Interviewer: The target is a bacterial ParE-like toxin domain-containing protein, and the binder is a helical, 88-residue minibinder.

Target sequence: MICGQAGVAIYKASHTFWACYRKLPRNIQQLADKKFELLKQNPRHPSLRLKKTGSHWAARINRDYRALAIEDGDMLIWVWIGKHDEYTRRLG

Starting binder: SRRYFRKLVRLLRRIYRAVIEKGLSPSDVRQIENLIREAVEAARRALRTGSERDWEELEDVILDIIDFLWMNGMDERLEYELEAMIER

Folding the sequences together gives this model.
């Protein structure tokens, strides 16, 4: 169970995630906040496109931005957020 | 296929009617009108070329429409129906 079914925090964000987050435009930070609240409420909501690719989980912020997480037990640790172009290079 | 295109257009029309009935602002209406136009154009292109890049563009537009519906508190059923159009 990766999502907050048990009432435990579903995700944590690493300091490296927050370093990436602080570089984002403010409107993207606000959108990311809304998307992470949606993730807590309904991790299967279509706008998240939450899916596992190899050793990572990815979520969609919007057309241009993605977030990446790794599994740690029943929890996701968000480790990066940034532009889709960089996401493609990090996976490819 | 022509069947996929007709199904998508029908769903987009239902979405437009729902937005009008919801009474969203003129700027929100213009936004969804632009997204719908973009989706139809992307669908025509993807069906014509068959390329993965064109299908990915259609997917991005459909996801932008899903985001619009979610942010404006529209019926979640429409969001799931749109998702079904891009899942294979």
């Amino acid at each position: 169970m990766i999502c907050g079914q048990a009432g435990v925090a579903i995700y944590k964000a690493s300091h490296t995630f927050w370093a990436c987050y602080r570089k984002l435009p403010r409107n993207i930070q606000q959108l990311a906040d809304k998307k992470f609240e949606l993730l807590k409420q309904n991790p299967r909501h279509p706008s998240l496109r939450l899916k596992k690719t190899g050793s990572h989980w990815a979520a969609r912020i919007n057309r241009d931005y993605r977030a990446l997480a790794i599994e740690d037990g029943d929890m996701l640790i968000w480790v990066w957020i940034g532009k889709h172009d960089e996401y493609t290079r990090r996976l490819g | 296929s022509r069947r996929y295109f007709r199904k998508l257009v029908r769903l987009l029309r239902r979405i437009y009617r729902a937005v009008i009935e919801k009474g969203l602002s003129p700027s929100d209406v213009r936004q969804i009108e632009n997204l719908i136009r973009e989706a139809v154009e992307a669908a025509r292109r993807a069906l014509r070329t068959g390329s993965e890049r064109d299908w990915e563009e259609l997917e991005d537009v459909i996801l932008d429409i899903i985001d619009f519906l979610w942010m404006n508190g529209m019926d979640e059923r429409l969001e799931y129906e749109l998702e079904a159009m891009i899942e294979r």

What is the site like?

Designer: It is strongly basic. The target presents Arg49, Arg60, Arg63 and Arg66, a helical stretch with Leu31, Lys34, Lys35 and Leu38, and a patch around His45, Pro46 and Ser47. The binder meets it mainly with helices 3 and 4. Every structure and binding change here is computed, not observed.

Interviewer: Each round mutates the reference, the best binder so far. Can Asp28Lys+Ile66Phe+Glu79Pro+Glu83Ala out-bind the starting design?

Designer: No, it is predicted to fall far short. Phe66 adds contact with target His45, but Pro79 loses the hydrogen bond to that histidine, and Ala83 only grazes target Pro46. The binder's Trp70 and Glu76 also lose contacts, while position 28 stays off the interface. Proline may distort helix 4, though its effect isn't isolated.

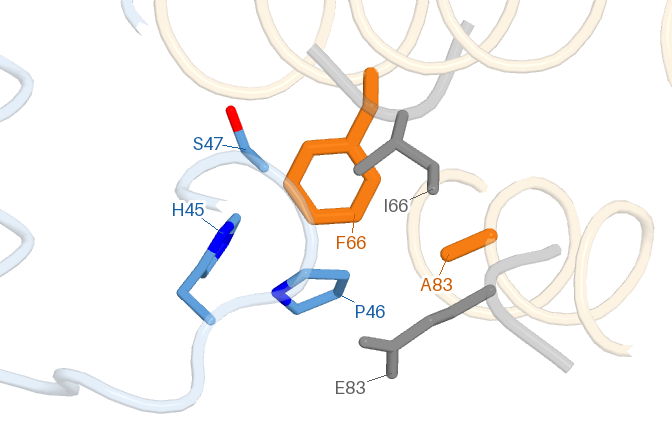
Ile66Phe and Glu83Ala beside target His45, Pro46 and Ser47, with old side chains gray, new ones orange and target residues blue. These views use one predicted model apiece and draw its polar contacts as dashes; the text counts only contacts that most of the models share.

Interviewer: Is binding gained or reduced with Asp60Glu?

Designer: Gained, the model predicts. In helix 3, Glu60 keeps the aspartate's salt bridge and backbone hydrogen bond to target Arg60, and still rests against target Arg63. It adds a salt bridge to target Arg66, plausibly because the extra methylene extends its reach. This becomes the reference.

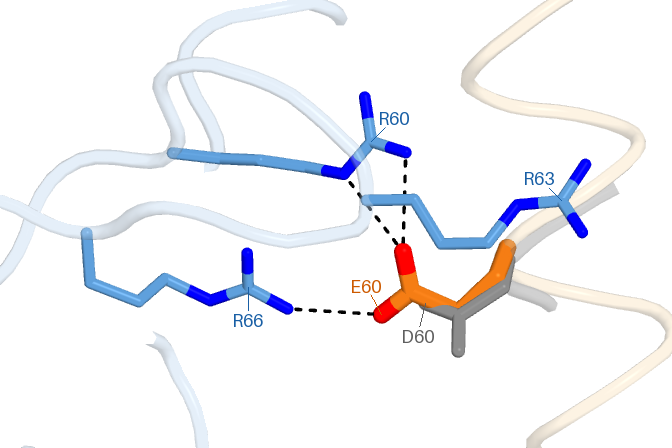
Asp60Glu with target Arg60, Arg63 and Arg66.

Interviewer: Can I order Glu38Val+Glu59Asp+Glu60Lys without worrying about losing binding?

Designer: Yes, predicted binding holds about steady. Yet Val38 in helix 2 gives up the salt bridge to target Arg63, Asp59 loses the one to target Arg49, and Lys60 retains only its packing against Arg63. The contacts don't explain the tie, and the reference stays.

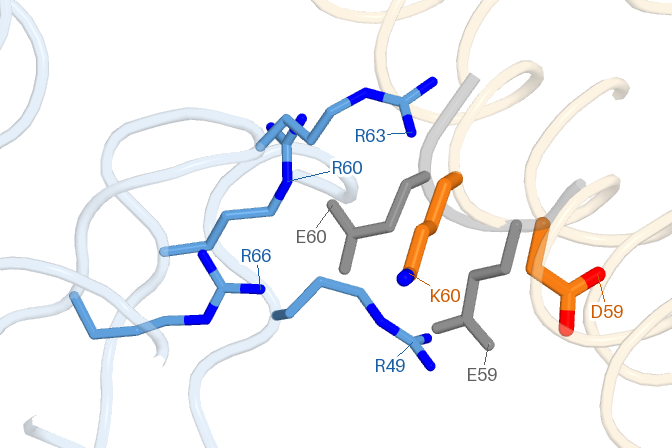
Glu60Lys and Glu59Asp with target Arg49, Arg60, Arg63 and Arg66.

Interviewer: Explain what Leu35Met+Leu63Gln+Asp64Ile does to binding.

Designer: It severely impairs predicted binding, and the model finds no reliable placement. In the reference, the binder's Leu35 only skims target Arg63, Leu63 lies against target Arg49 and Arg60, and Asp64 pairs with target Arg60 and Arg63. Making a packing residue polar while removing that acid could undermine the middle of helix 3.

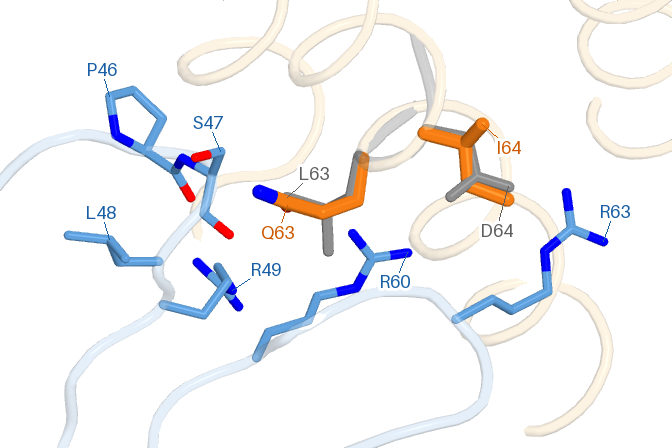
Leu63Gln and Asp64Ile overlaid on the reference pose, near target Pro46, Ser47, Arg49, Arg60 and Arg63.

Interviewer: Does Glu60Gln+Asp67Ser+Glu83Ala gain or lose affinity?

Designer: Neither; computed affinity is roughly conserved. Gln60 and Ser67 give up their salt bridges but hydrogen-bond to target Arg60 and Lys35, respectively, and Ala83 still touches target Pro46. The binder's Ile66 loses its packing, while Met71 finds target Leu31 and Asp64 bonds to target Arg63's backbone. These changes may offset one another. The reference stands.

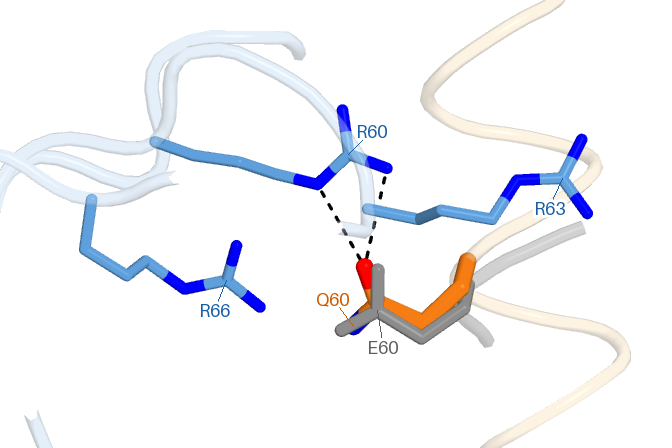
Glu60Gln with target Arg60, Arg63 and Arg66.

Interviewer: Is binding lost with Glu38Tyr+Asp64Ser+Tyr80Met+Glu83Trp?

Designer: Yes, predicted binding declines steeply. Tyr38 and Ser64 forfeit salt bridges to target Arg63, and Ser64 barely reaches target Arg60. In helix 4, Trp83 maintains contact with target Pro46, but Met80 loses the packing that tyrosine made there. Lost charge pairing and lost packing may both contribute.

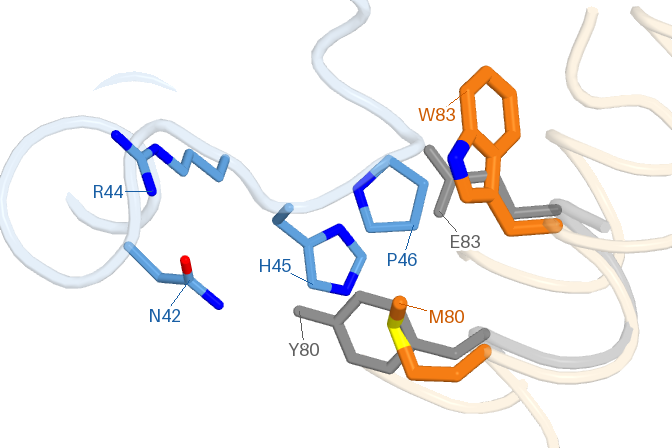
Tyr80Met and Glu83Trp with target Asn42, Arg44, His45 and Pro46.

Interviewer: Can Glu59Val+Leu63Val+Asp64Glu out-bind the reference?

Designer: No, it falls short in the prediction. Val59 cannot form a salt bridge with target Arg49, and Glu64 holds target Arg60 but releases Arg63. Val63 keeps the leucine's partners and adds target Ser47, yet the binder's Ile66 leaves that serine and Tyr80 leaves target Pro46. A longer acid doesn't necessarily reach more partners.

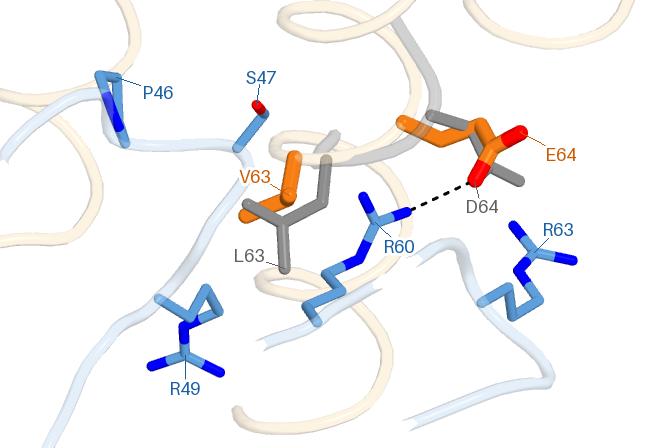
Leu63Val and Asp64Glu with target Pro46, Ser47, Arg49, Arg60 and Arg63.

Interviewer: Is binding gained or reduced with Glu38Asp+Leu63Thr+Asp64Trp+Asp67Tyr?

Designer: Greatly reduced, by the model's estimate, with no dependable pose. The mutations shorten the binder's acid at 38, shrink its leucine at 63, and replace both Asp64 and Asp67 with bulky rings. Those aspartates pair with target Arg60, and with Arg63 and Lys35 respectively, so crowding and lost charge are both plausible causes.

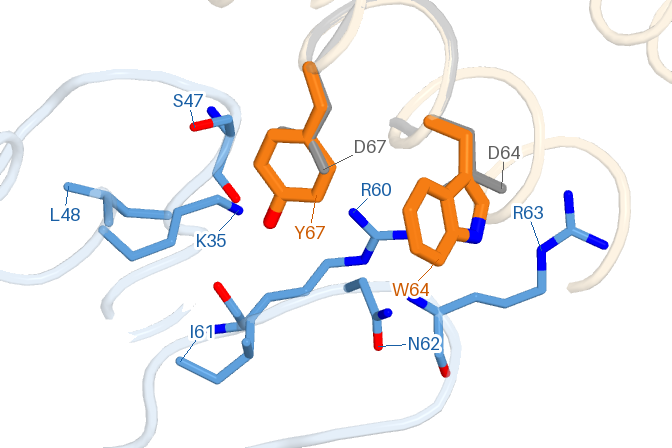
Asp67Tyr and Asp64Trp overlaid on the reference pose, near target Lys35, Ser47, Arg60, Asn62 and Arg63.

Interviewer: Can I order Glu60Tyr+Ile66Leu+Asp67Leu without risking binding?

Designer: No, binding is expected to drop sharply, and the complex is uncertain. Acids that engage target Lys35, Arg60 and Arg66 disappear, while the binder's side chain over target Pro46 and Ser47 changes shape. No individual mutation can be blamed.

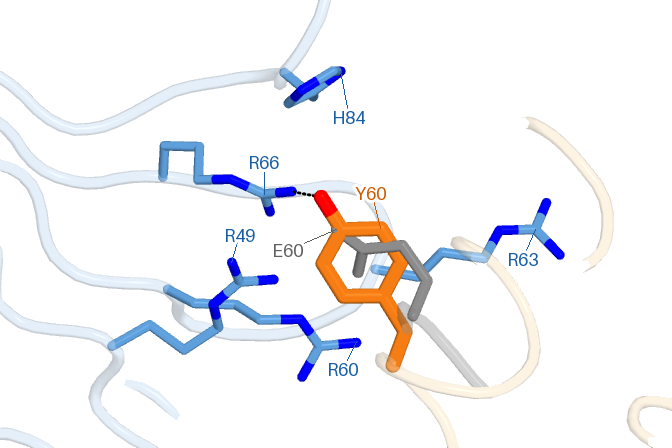
Glu60Tyr with target Arg49, Arg60, Arg63, Arg66 and His84.

Interviewer: Explain what Leu35Glu+Glu38Phe+Glu60Phe does to binding.

Designer: It weakens modelled binding greatly. Neither Glu35 nor Phe38 in helix 2 makes lasting contact, so the salt bridge from 38 to target Arg63 goes. Phe60 leans on that arginine but cannot replace the glutamate's bonds to target Arg60 and Arg66.

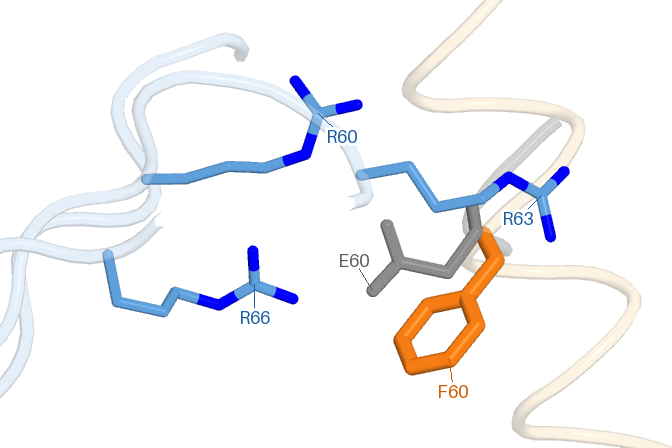
Glu60Phe with target Arg60, Arg63 and Arg66.

Interviewer: Does Glu38Gln+Ile66Leu+Met71Arg+Glu83Val gain or lose affinity?

Designer: It loses a great deal of predicted affinity and has no trustworthy pose. The mutations neutralize a partner of target Arg63 and alter side chains covering target Pro46. Met71 has no stable contact in the reference, but arginine there adds positive charge near a basic surface, which may be unfavorable.

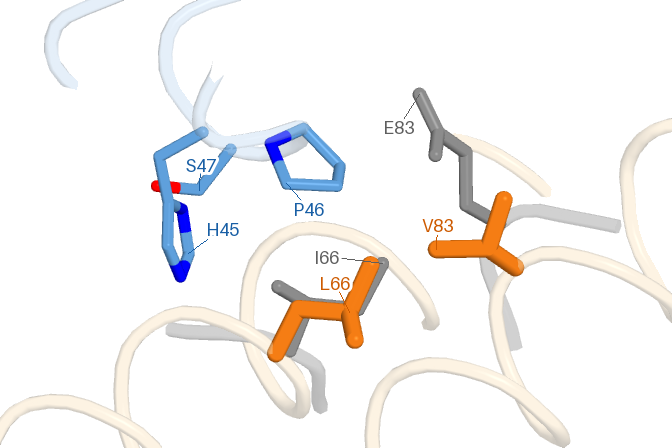
Ile66Leu and Glu83Val with target His45, Pro46 and Ser47.

Interviewer: Is binding lost with Lys7Arg+Ile32Val+Val61Phe+Glu79Leu?

Designer: No, the model predicts a gain. Positions 7 and 32 stay off the interface. Phe61 packs against target Arg63, which valine only brushed, while the binder's Glu38 and Glu60 leave that arginine. Leu79 trades a hydrogen bond to target His45 for light contact with it and Pro46. The binder's Glu76 now bonds to His45, and Trp70 reaches target Ser47. Better packing may be responsible, and all the mutations carry forward as the reference.

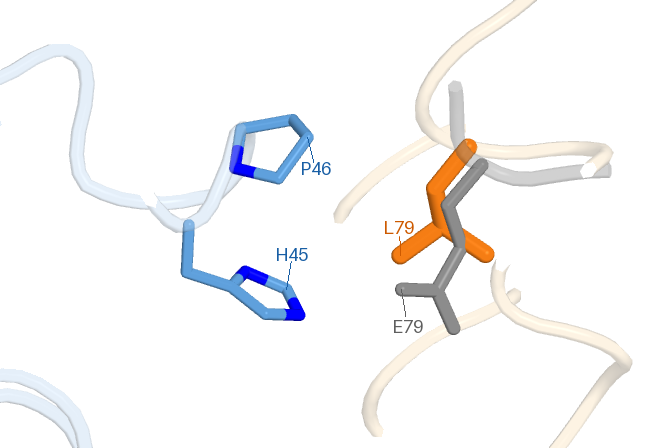
Glu79Leu with target His45 and Pro46.

Interviewer: Can Asp67Ser alone out-bind that reference?

Designer: No, its predicted binding is far weaker, with no convincing pose. Asp67 forms salt bridges with target Lys35 and Arg60 and a hydrogen bond with target Ser47, and a small, neutral serine may be too little to replace it. The same mutation was part of an earlier tie, so its cost seems to depend on the surrounding sequence.

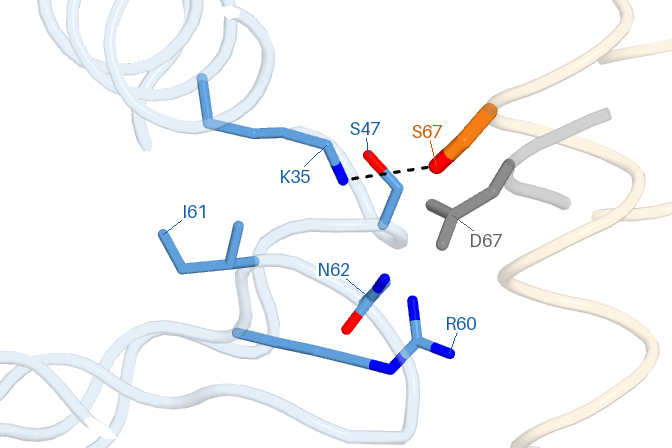
Asp67Ser with target Lys35, Ser47, Arg60, Ile61 and Asn62.

Interviewer: Is binding gained or reduced with Glu60Gln+Leu63Val+Asp64Asn?

Designer: Much reduced in the prediction, and the binder can't be placed with confidence. The amides resemble the acids in shape but lack the charge that pairs with target Arg60, Arg63 and Arg66. Valine also offers less bulk against target Arg49 and Arg60. Gln60 was tolerated before, but with Leu63 and Asp64 intact.

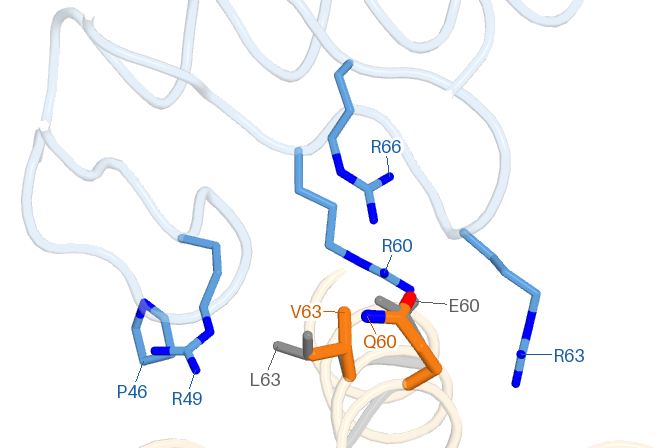
Leu63Val and Glu60Gln overlaid on the reference pose, near target Pro46, Arg49, Arg60, Arg63 and Arg66.

Interviewer: Can I order Leu63Met+Asp67Leu+Ile86Met without worrying about binding?

Designer: Yes, predicted binding improves. Met63 keeps target Arg49 and Arg60 and adds Ser47, while Met86 in helix 4 settles against Arg49, which isoleucine scarcely reached. Leu67 exchanges the aspartate's polar bonds for packing against target Leu31 and Asn62. The binder's Glu60 regains its backbone hydrogen bond to target Arg60, and Asp64 packs closer to target Arg63. Added nonpolar contact may outweigh the lost charge, though Asp67Leu also appeared in a losing combination. This becomes the reference.

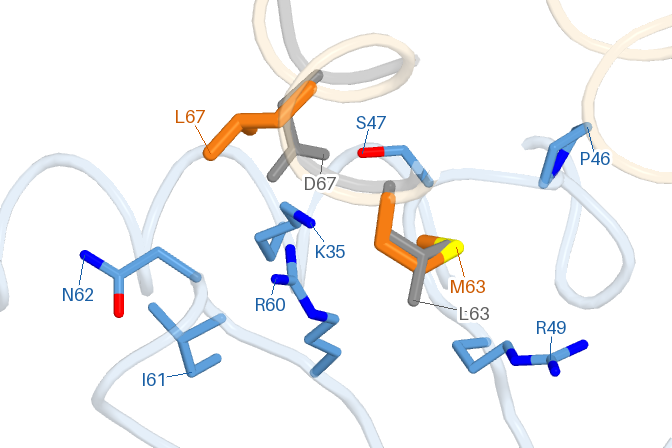
Asp67Leu and Leu63Met with target Lys35, Pro46, Ser47, Arg49, Arg60, Ile61 and Asn62.

Interviewer: Explain what Glu60Asp does to binding.

Designer: It badly impairs predicted binding, leaving the pose unresolved. The charge is unchanged, so length probably matters. This agrees with the earlier comparison, where glutamate reached target Arg66 as well as Arg60 and aspartate did not.

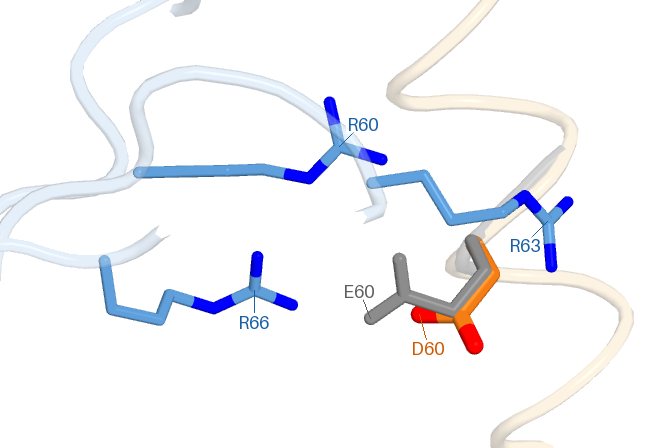
Glu60Asp overlaid on the reference pose, with target Arg60, Arg63 and Arg66.

Interviewer: Does Glu60Lys gain or lose affinity?

Designer: It loses computed affinity heavily, again without a reliable pose. A positive side chain replaces the partner of target Arg60 and Arg66, so repulsion is plausible. However, Lys60 was part of a tie in an earlier background, so the penalty isn't universal.

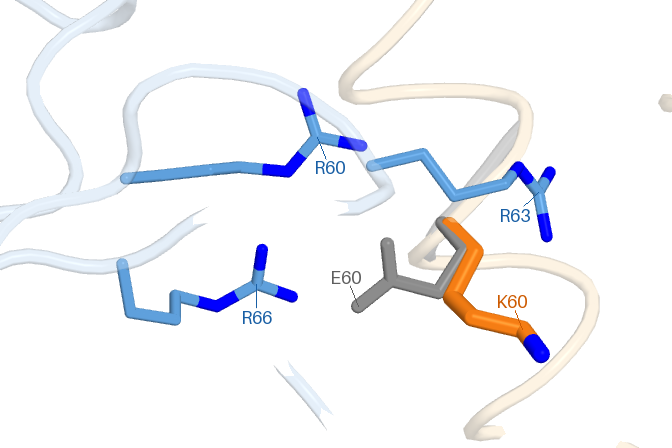
Glu60Lys overlaid on the reference pose, with target Arg60, Arg63 and Arg66.

Interviewer: Which design is best overall?

Designer: The one carrying Lys7Arg+Ile32Val+Asp60Glu+Val61Phe+Leu63Met+Asp67Leu+Glu79Leu+Ile86Met. It is predicted to bind far better than the start, with a confidently modelled interface.

Final binder: SRRYFRRLVRLLRRIYRAVIEKGLSPSDVRQVENLIREAVEAARRALRTGSERDWEELEEFIMDIILFLWMNGMDERLLYELEAMMER

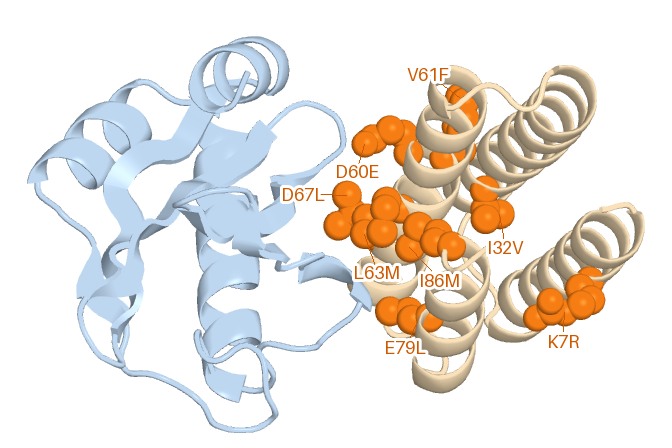
The whole final complex, with the target pale blue, the binder pale orange and side chains that differ from the start as orange spheres.

Interviewer: So what does this target want from a binder?

Designer: The predictions favor acids along helix 3, facing the target's arginines: Glu60 for Arg60 and Arg66, Asp64 for Arg60 and Arg63, Glu59 for Arg49, and Glu57 for Arg63. The evidence is clearest for glutamate at 60, which was tested alone.

Around those charges, they favor packing, though those gains came in combinations. The binder's Phe61 lies against target Arg63, and Met63 and Met86 against target Arg49. Its Leu67, Trp70 and Met71 cover the target's stretch from Leu31 to Leu38. Its Ile66, Leu79, Tyr80 and Glu83 surround target Pro46, while Glu76 hydrogen-bonds to target His45.

In the later backgrounds, the predictions argue against aspartate or lysine at binder position 60 and serine at 67. Combinations that replace Asp64, or put an aromatic ring at 60, a polar residue at 63 or proline in helix 4, also fare poorly. A mutation tolerated in one sequence needs checking again in the next.